User: The target is protein ApaG from Sinorhizobium fredii: MYRALTRDIEVTVEPYYLEEQSDPDDSRYVWGYRIVISNHSEIAVRLMTRYWHITDENGQVDEVSGPGVIGEQPLLNPGDTYEYSSGCPLDTPSGVMFGHYSMEAEDGETFNVAIPAFSLDSPGLVRTLN

The starting nanobody, numbered sequentially, is: QVQLVESGGGLVQPGGSLRLSCAASGFSFVIFAMNWVRQPPGKGLEWVSGIGGLDGRTTYADSVEGRFTIIRDNDKKMVYLQMTSLKTEDTAVYYCAREGYGGSSSSSGGFQVEGQGTQVTVSS

The predicted pose of the binder on its target:
């Protein structure tokens, strides 16, 4: 579980490897990730855009940006949470993602809410079980 | 290569129904949100509906909610748009679009439109 807090807006990320969608023999590695955004602040904010920075093992960088989440720009009132899942394919067995959401506060101010950097790891890596 | 092929458009009368299809290939279909966007005559792209990959979450523009249903079939790598109660203002070229990494897009400007689209004409 990875976590970041920006102006009392919390973003948590849970990545997981999708073995059935992956084919290491064809250099195809796929992860899902579940994101929870929680507004602990006293102001309403609207998620306007998202940005991702994705790096594979070879140092190849892919940057993705776009409006909203699944066709929506959700409004988060104080105390609201918003959860969604998506995924990331890589040509390498590991990588790193991070990014931000651009939020608009009720007074029209825009600011970025950090998405914590998280690792994408596959079963070919050494893992520690709890 | 990402390929998206739309079909199922046609000429229908107001109040009629159509089902649009989108065949997807060249990417890990199940993890990406898919969207329908449309371009009315002489206008820019307009988002219609979206469906999440892993969570299956559906979303609709206010103008189509209650009349359109987005469906995906992960086994066949297909996205459908079931349209009912069609109105003349639904006349447009309809495109399916894949989201980028990390989430879906909510505006027509952020979508990766790859196909030729399919024409829907609602006229008496």
């Amino acid at each position: 579980m990875y976590r970041a807090l920006t102006r009392d807006i919390e973003v948590t990320v849970e990545p997981y490897y999708l073995e059935e969608q992956s084919d290491p023999d064809d250099s195809r590695y796929v992860w899902g990730y579940r994101i929870v955004i929680s507004n602990h602040s006293e102001i309403a904010v609207r998620l306007m855009t998202r940005y991702w920075h994705i790096t594979d093992e070879n140092g190849q960088v892919d940057e993705v940006s776009g409006p909203g989440v699944i066709g929506e720009q959700p409004l988060l009132n104080p105390g609201d949470t918003y959860e969604y899942s998506s995924g990331c394919p890589l040509d390498t067995p590991s990588g790193v993602m991070f990014g931000h959401y651009s939020m608009e506060a009720e007074d029209g101010e825009t600011f970025n809410v950090a998405i914590p950097a998280f690792s994408l790891d596959s079963p070919g890596l050494v893992r520690t079980l709890n | 290569q990402v390929q998206l092929v739309e079909s199922g458009g046609g000429l229908v009368q107001p109040g009629g129904s159509l089902r649009l299809s989108c065949a997807a290939s060249g990417f890990s279909f199940v993890i990406f949100a898919m969207n329908w966007v449309r371009q009315p005559p002489g206008k820019g792209l307009e988002w219609v509906s979206g469906i999440g990959g892993l969570d299956g979450r559906t979303t609709y523009a206010d103008s189509v909610e209650g009349r359109f249903t987005i469906i995906r079939d992960n086994d066949k790598k297909m996205v459908y748009l079931q349209m009912t109660s069609l109105k003349t203002e639904d006349t447009a070229v309809y495109y399916c679009a894949r989201e980028g990494y990390g989430g879906s897009s909510s505006s027509s400007g952020g979508f990766q439109v790859e196909g030729q689209g399919t024409q829907v004409t609602v006229s008496s």

Model: All structures and binding effects here are computed predictions, not experimental measurements.

User: Binder I31 packs against target V30 and G87–P89, binder L54 against target S86, and binder Y101 against target I54, D62, V64, C88 and P89. Where does I31S/L54N/Y101K stand relative to the start?

Model: Far behind in predicted binding, with no reliable pose, so the start remains the running best. Making these packing residues more polar probably costs hydrophobic contact, though their effects cannot be separated.

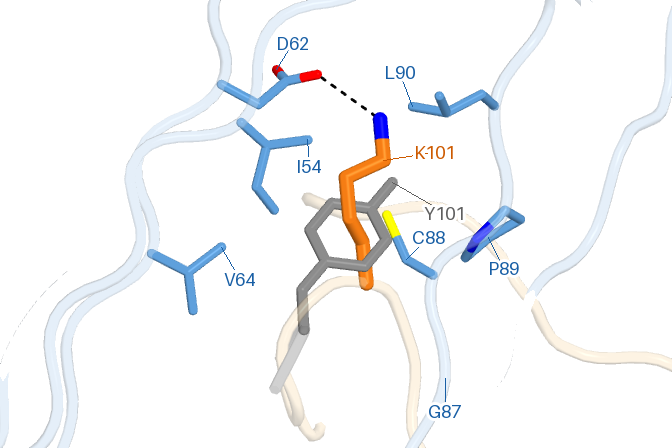
Y101K (old side chain gray, new orange) with target I54, V64 and P89 (blue). Throughout, dashed lines are the polar contacts of just the one model drawn; the text follows the consensus of the predictions, so the two can differ.

User: Binder S28 grazes target Q21, R28 and V30. Binder R57 touches target I70, Y82 and E83 and salt-bridges to E72. Binder G102 hydrogen-bonds to target Y33, while binder G109 lacks steady contact. Is S28I/R57K/G102H/G109L expected to increase affinity?

Model: Yes, an increase is expected, making this the running best. The pose shifts: I28 meets target R28, H102 hydrogen-bonds to target D62, L109 brushes target P67, and K57 keeps only target I70 and Y82. Binder E99 gains a salt bridge to target R50. Together, the gains apparently outweigh the lost bridge.

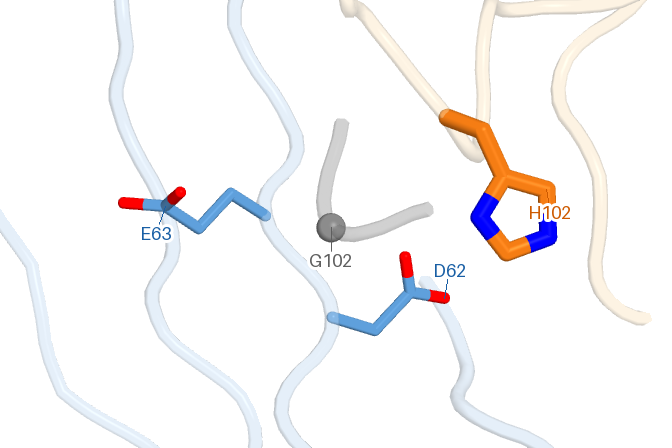
G102H with target D62 and E63, the old binder overlaid on the new pose.

User: Binder G100 grazes target R50 and V64, binder G103 pairs backbones with target E63, and binder Q112 has no stable partner. How should G100P/G103S/Q112D rank?

Model: Slightly above the running best in modelled binding, and it carries forward. P100's backbone hydrogen-bonds to target R50, S103 keeps the backbone pairing, and D112 stays unengaged. Proline may help by stiffening the loop.

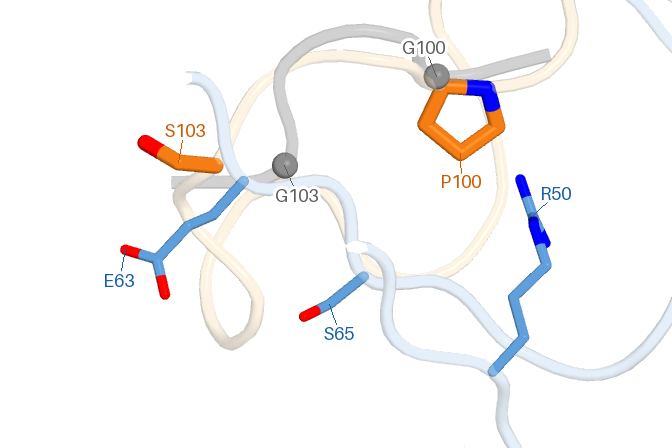
G100P/G103S with target R50, E63 and S65.

User: Binder Y101 now only skims target E63 and V64, and binder F111 makes no lasting contact. True or false: Y101N/F111L would boost affinity.

Model: True, predicted affinity rises, and both replacements stay. N101 hydrogen-bonds to target G87's backbone, binder H102 gains packing against target P89, and L111 remains unengaged. The smaller residue at 101 may let the loop settle better.

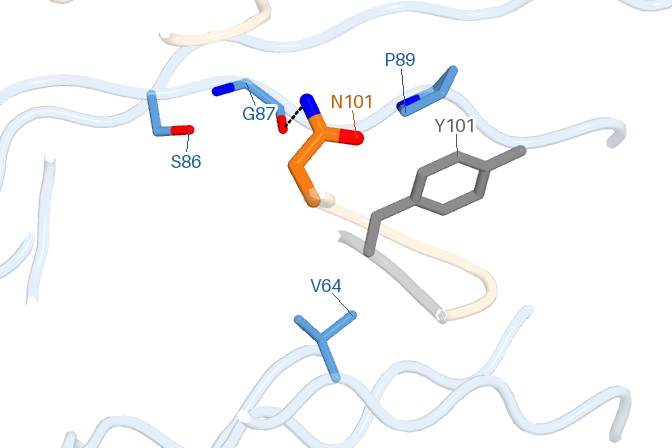
Y101N with target V64, G87 and P89.

User: Binder G56 lacks steady contact, while K57, P100 and N101 engage target I70 and Y82, R50, and G87, respectively. Tell me if G56D/K57R/P100N/N101Y compromises binding.

Model: Yes, computed binding weakens, so the mutant is dropped. R57 regains its bridge to target E72, and Y101 adds packing while still bonding to target G87. However, N100 loses the bond to target R50, and binder T59 loses one to target I70. Those losses may outweigh the gains.

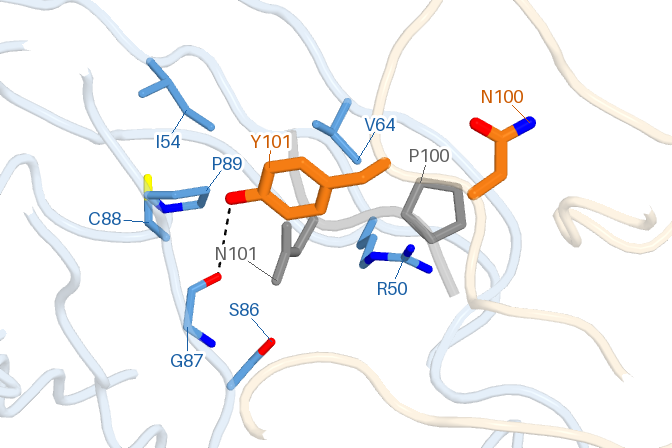
P100N/N101Y with target R50, I54, V64 and G87.

User: Binder G52 brushes target I70, binder N101 bonds to target G87, and binder H102 rests on target P89. Is G52M/N101P/H102L worth pursuing?

Model: No, it is predicted to bind worse. M52 packs against target I70 and S86, and L102 reaches a hydrophobic patch including target Y33, W52 and M97. But hydrogen bonds to target G87, G71 and R50 disappear, and the extra packing seemingly cannot compensate.

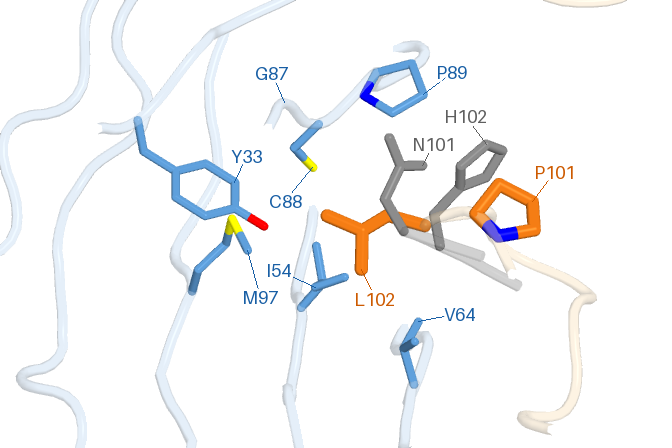
N101P/H102L with target Y33, V64, G87 and M97.

User: Binder I31 sits against target V30 and G87–P89, binder D55 touches target Y84 and hydrogen-bonds to S85, and binder S104 grazes target E63. Where does I31S/D55F/S104L stand?

Model: Far behind the running best in predicted binding, without a dependable pose. Serine probably sacrifices nonpolar packing, and phenylalanine's side chain cannot reproduce aspartate's hydrogen bond.

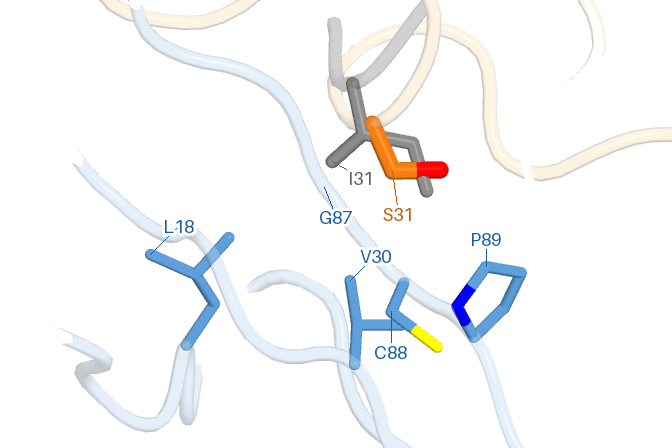
I31S with target V30, G87, C88 and P89.

User: Binder I28 contacts target Q21 and R28, and binder H102 contacts target P89. Is I28L/H102I expected to increase affinity?

Model: No, little change is expected, and the running best stays. L28 moves to target V30, I102 still meets target P89, and binder S103 gains a hydrogen bond to target E63. The replacements appear to offer comparable packing.

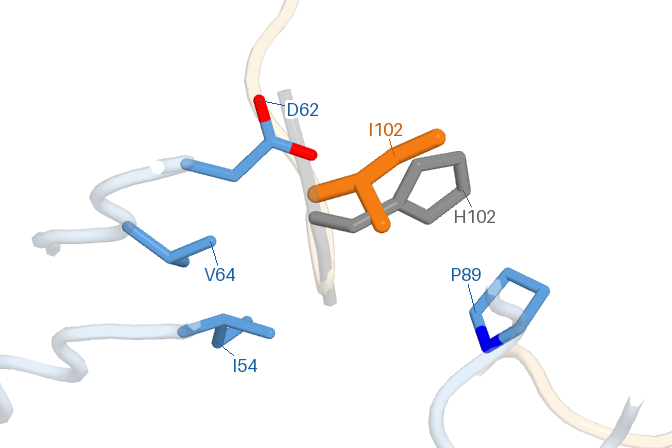
H102I with target I54, D62, V64 and P89.

User: Binder K57 leans on target I70 and Y82. Binder T59 and E99 hydrogen-bond to target I70's backbone, with E99 also engaging target G71 and R50. How should K57D/T59K/E99V rank?

Model: Far below the running best in modelled binding. No trustworthy pose emerges, but disrupting the bonds along this target loop and placing an acid near target E72 could both hurt.

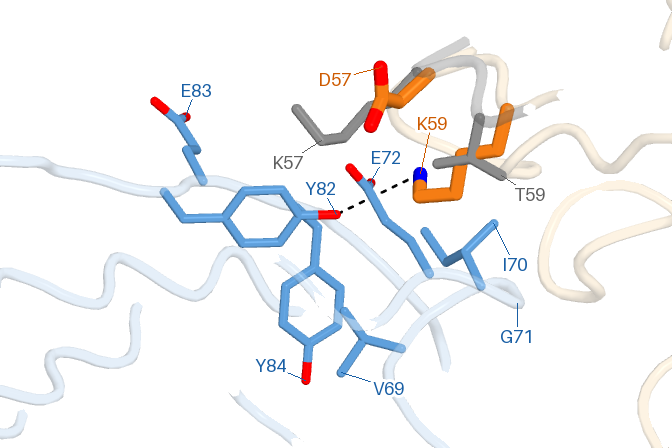
K57D/T59K with target I70, E72 and Y82.

User: Binder I28 touches target Q21 and R28, binder V30 touches target Q21, and binder H102 touches target P89. True or false: I28Y/V30R/H102Y would boost affinity.

Model: False; predicted affinity falls sharply, and the binder's placement is uncertain. The bulkier side chains may crowd the interface, with no single replacement identifiable as the cause.

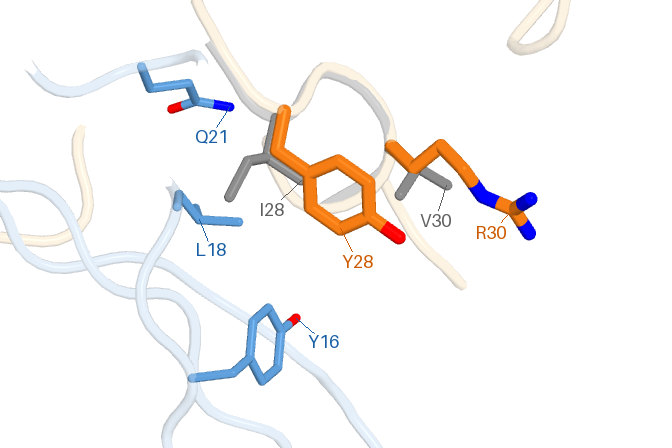
I28Y/V30R with target Y16, L18 and Q21, the old binder overlaid on the new pose.

User: Binder I31 nestles against target V30 and G87–P89, and binder N101 bonds to target G87. Tell me if I31F/N101H compromises binding.

Model: Yes, severely in the predictions, leaving no convincing pose. Both positions meet target G87, where there may be too little room for rings.

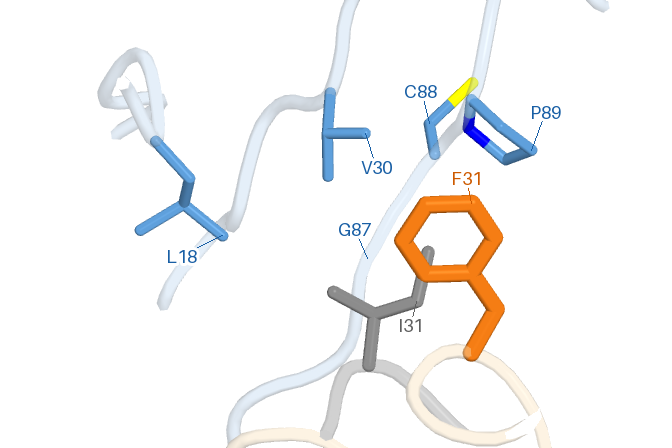
I31F with target L18, V30, G87 and P89.

User: Binder V30 rests against target Q21. Is V30I worth pursuing?

Model: Yes, it is predicted to bind better and becomes the running best. I30 keeps the same partner, and binder S104 gains a hydrogen bond to target S65's backbone. The extra carbon may improve the fit, though the local contacts do not explain the gain.

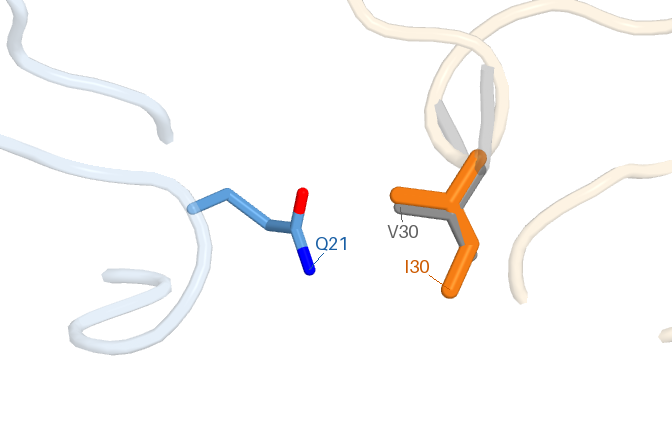
V30I with target Q21.

User: Binder K57 lies against target I70 and Y82. Where does K57W stand?

Model: Far behind the running best in computed binding, with no reliable pose. Flexible lysine and arginine both fit here, so the rigid indole may be too broad, and losing the positive charge may matter too.

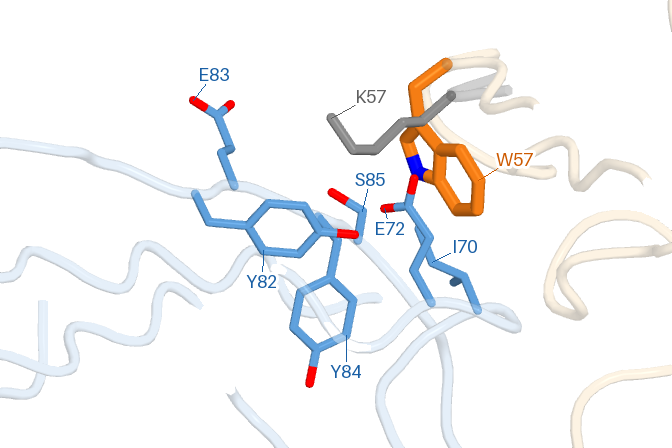
K57W with target I70, E72 and Y82.

User: Binder D55 hydrogen-bonds to target S85's backbone, and binder K57 contacts target I70 and Y82. Is D55N/K57N expected to increase affinity?

Model: No, a large decrease is expected. N55 touches target Y84 and S85 without that bond. N57 keeps target I70 but trades Y82 for a bond to E83. Binder S104 loses bonds to target E63 and S65. These losses apparently outweigh new backbone bonds from binder I31.

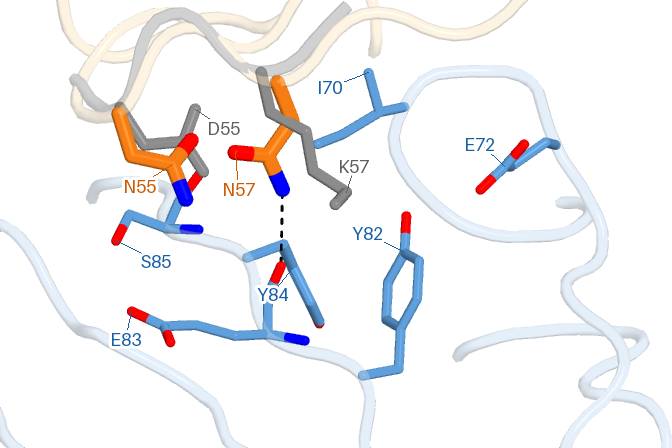
D55N/K57N with target I70, Y82, E83 and S85.

User: Binder I28 packs against target R28, and binder P100 bonds to target R50. How should I28W/P100N rank?

Model: Far below the running best in predicted binding, with its placement unresolved. Tryptophan may be too large, and removing proline may loosen the loop. Both mutants containing P100N fall behind, though neither isolates it.

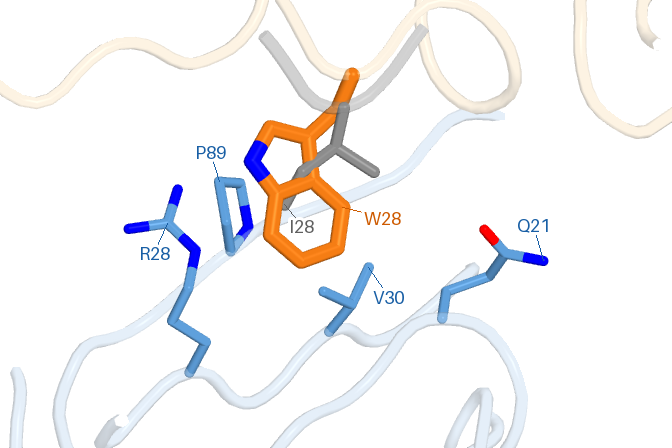
I28W with target Q21, R28 and V30.

User: Binder L54 sits against target L18 and S86. True or false: L54T would boost affinity.

Model: False; modelled affinity drops steeply. T54 hydrogen-bonds to target Y16 but loses both packing partners, suggesting that leucine's nonpolar reach matters more than the new bond.

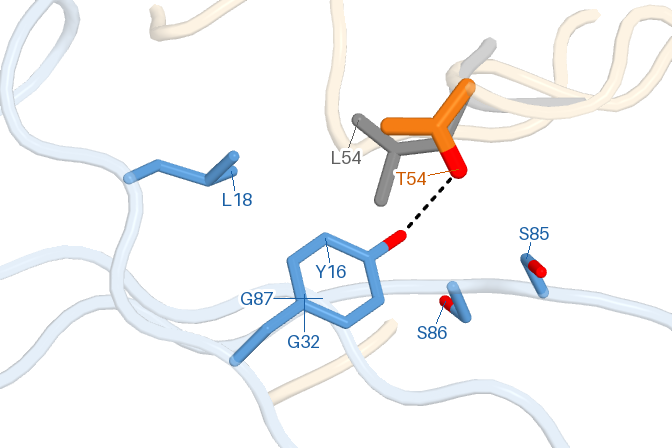
L54T with target Y16, L18 and S86.

User: Which design is best overall?

Model: The one carrying S28I/V30I/R57K/G100P/Y101N/G102H/G103S/G109L/F111L/Q112D. It has a confidently modelled interface and far better predicted binding than the start.

Its sequence is: QVQLVESGGGLVQPGGSLRLSCAASGFIFIIFAMNWVRQPPGKGLEWVSGIGGLDGKTTYADSVEGRFTIIRDNDKKMVYLQMTSLKTEDTAVYYCAREPNHSSSSSSLGLDVEGQGTQVTVSS

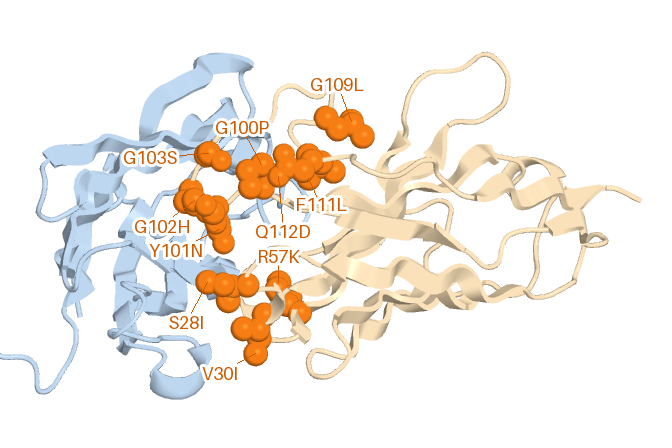
The final complex, with the target pale blue, the binder pale orange and replaced side chains as orange spheres.

User: What does this target want from a binder?

Model: The predictions favor medium-sized aliphatic side chains: binder I31 against target V30 and G87–P89, binder L54 against target L18 and S86, and binder I30 against target Q21. They also favor flexible lysine at binder 57, along target I70 and Y82. Only positions 30, 54 and 57 are tested alone.

Around that packing, they favor polar residues that hydrogen-bond to the target's backbone, namely binder D55, T59, E99, N101 and S104, with binder P100 bonding to target R50 and binder H102 covering target P89.

They disfavor mutants with aromatic bulk at binder 28, 31 or 57, small polar residues at 31 or 54, or extra packing gained at the expense of those hydrogen bonds.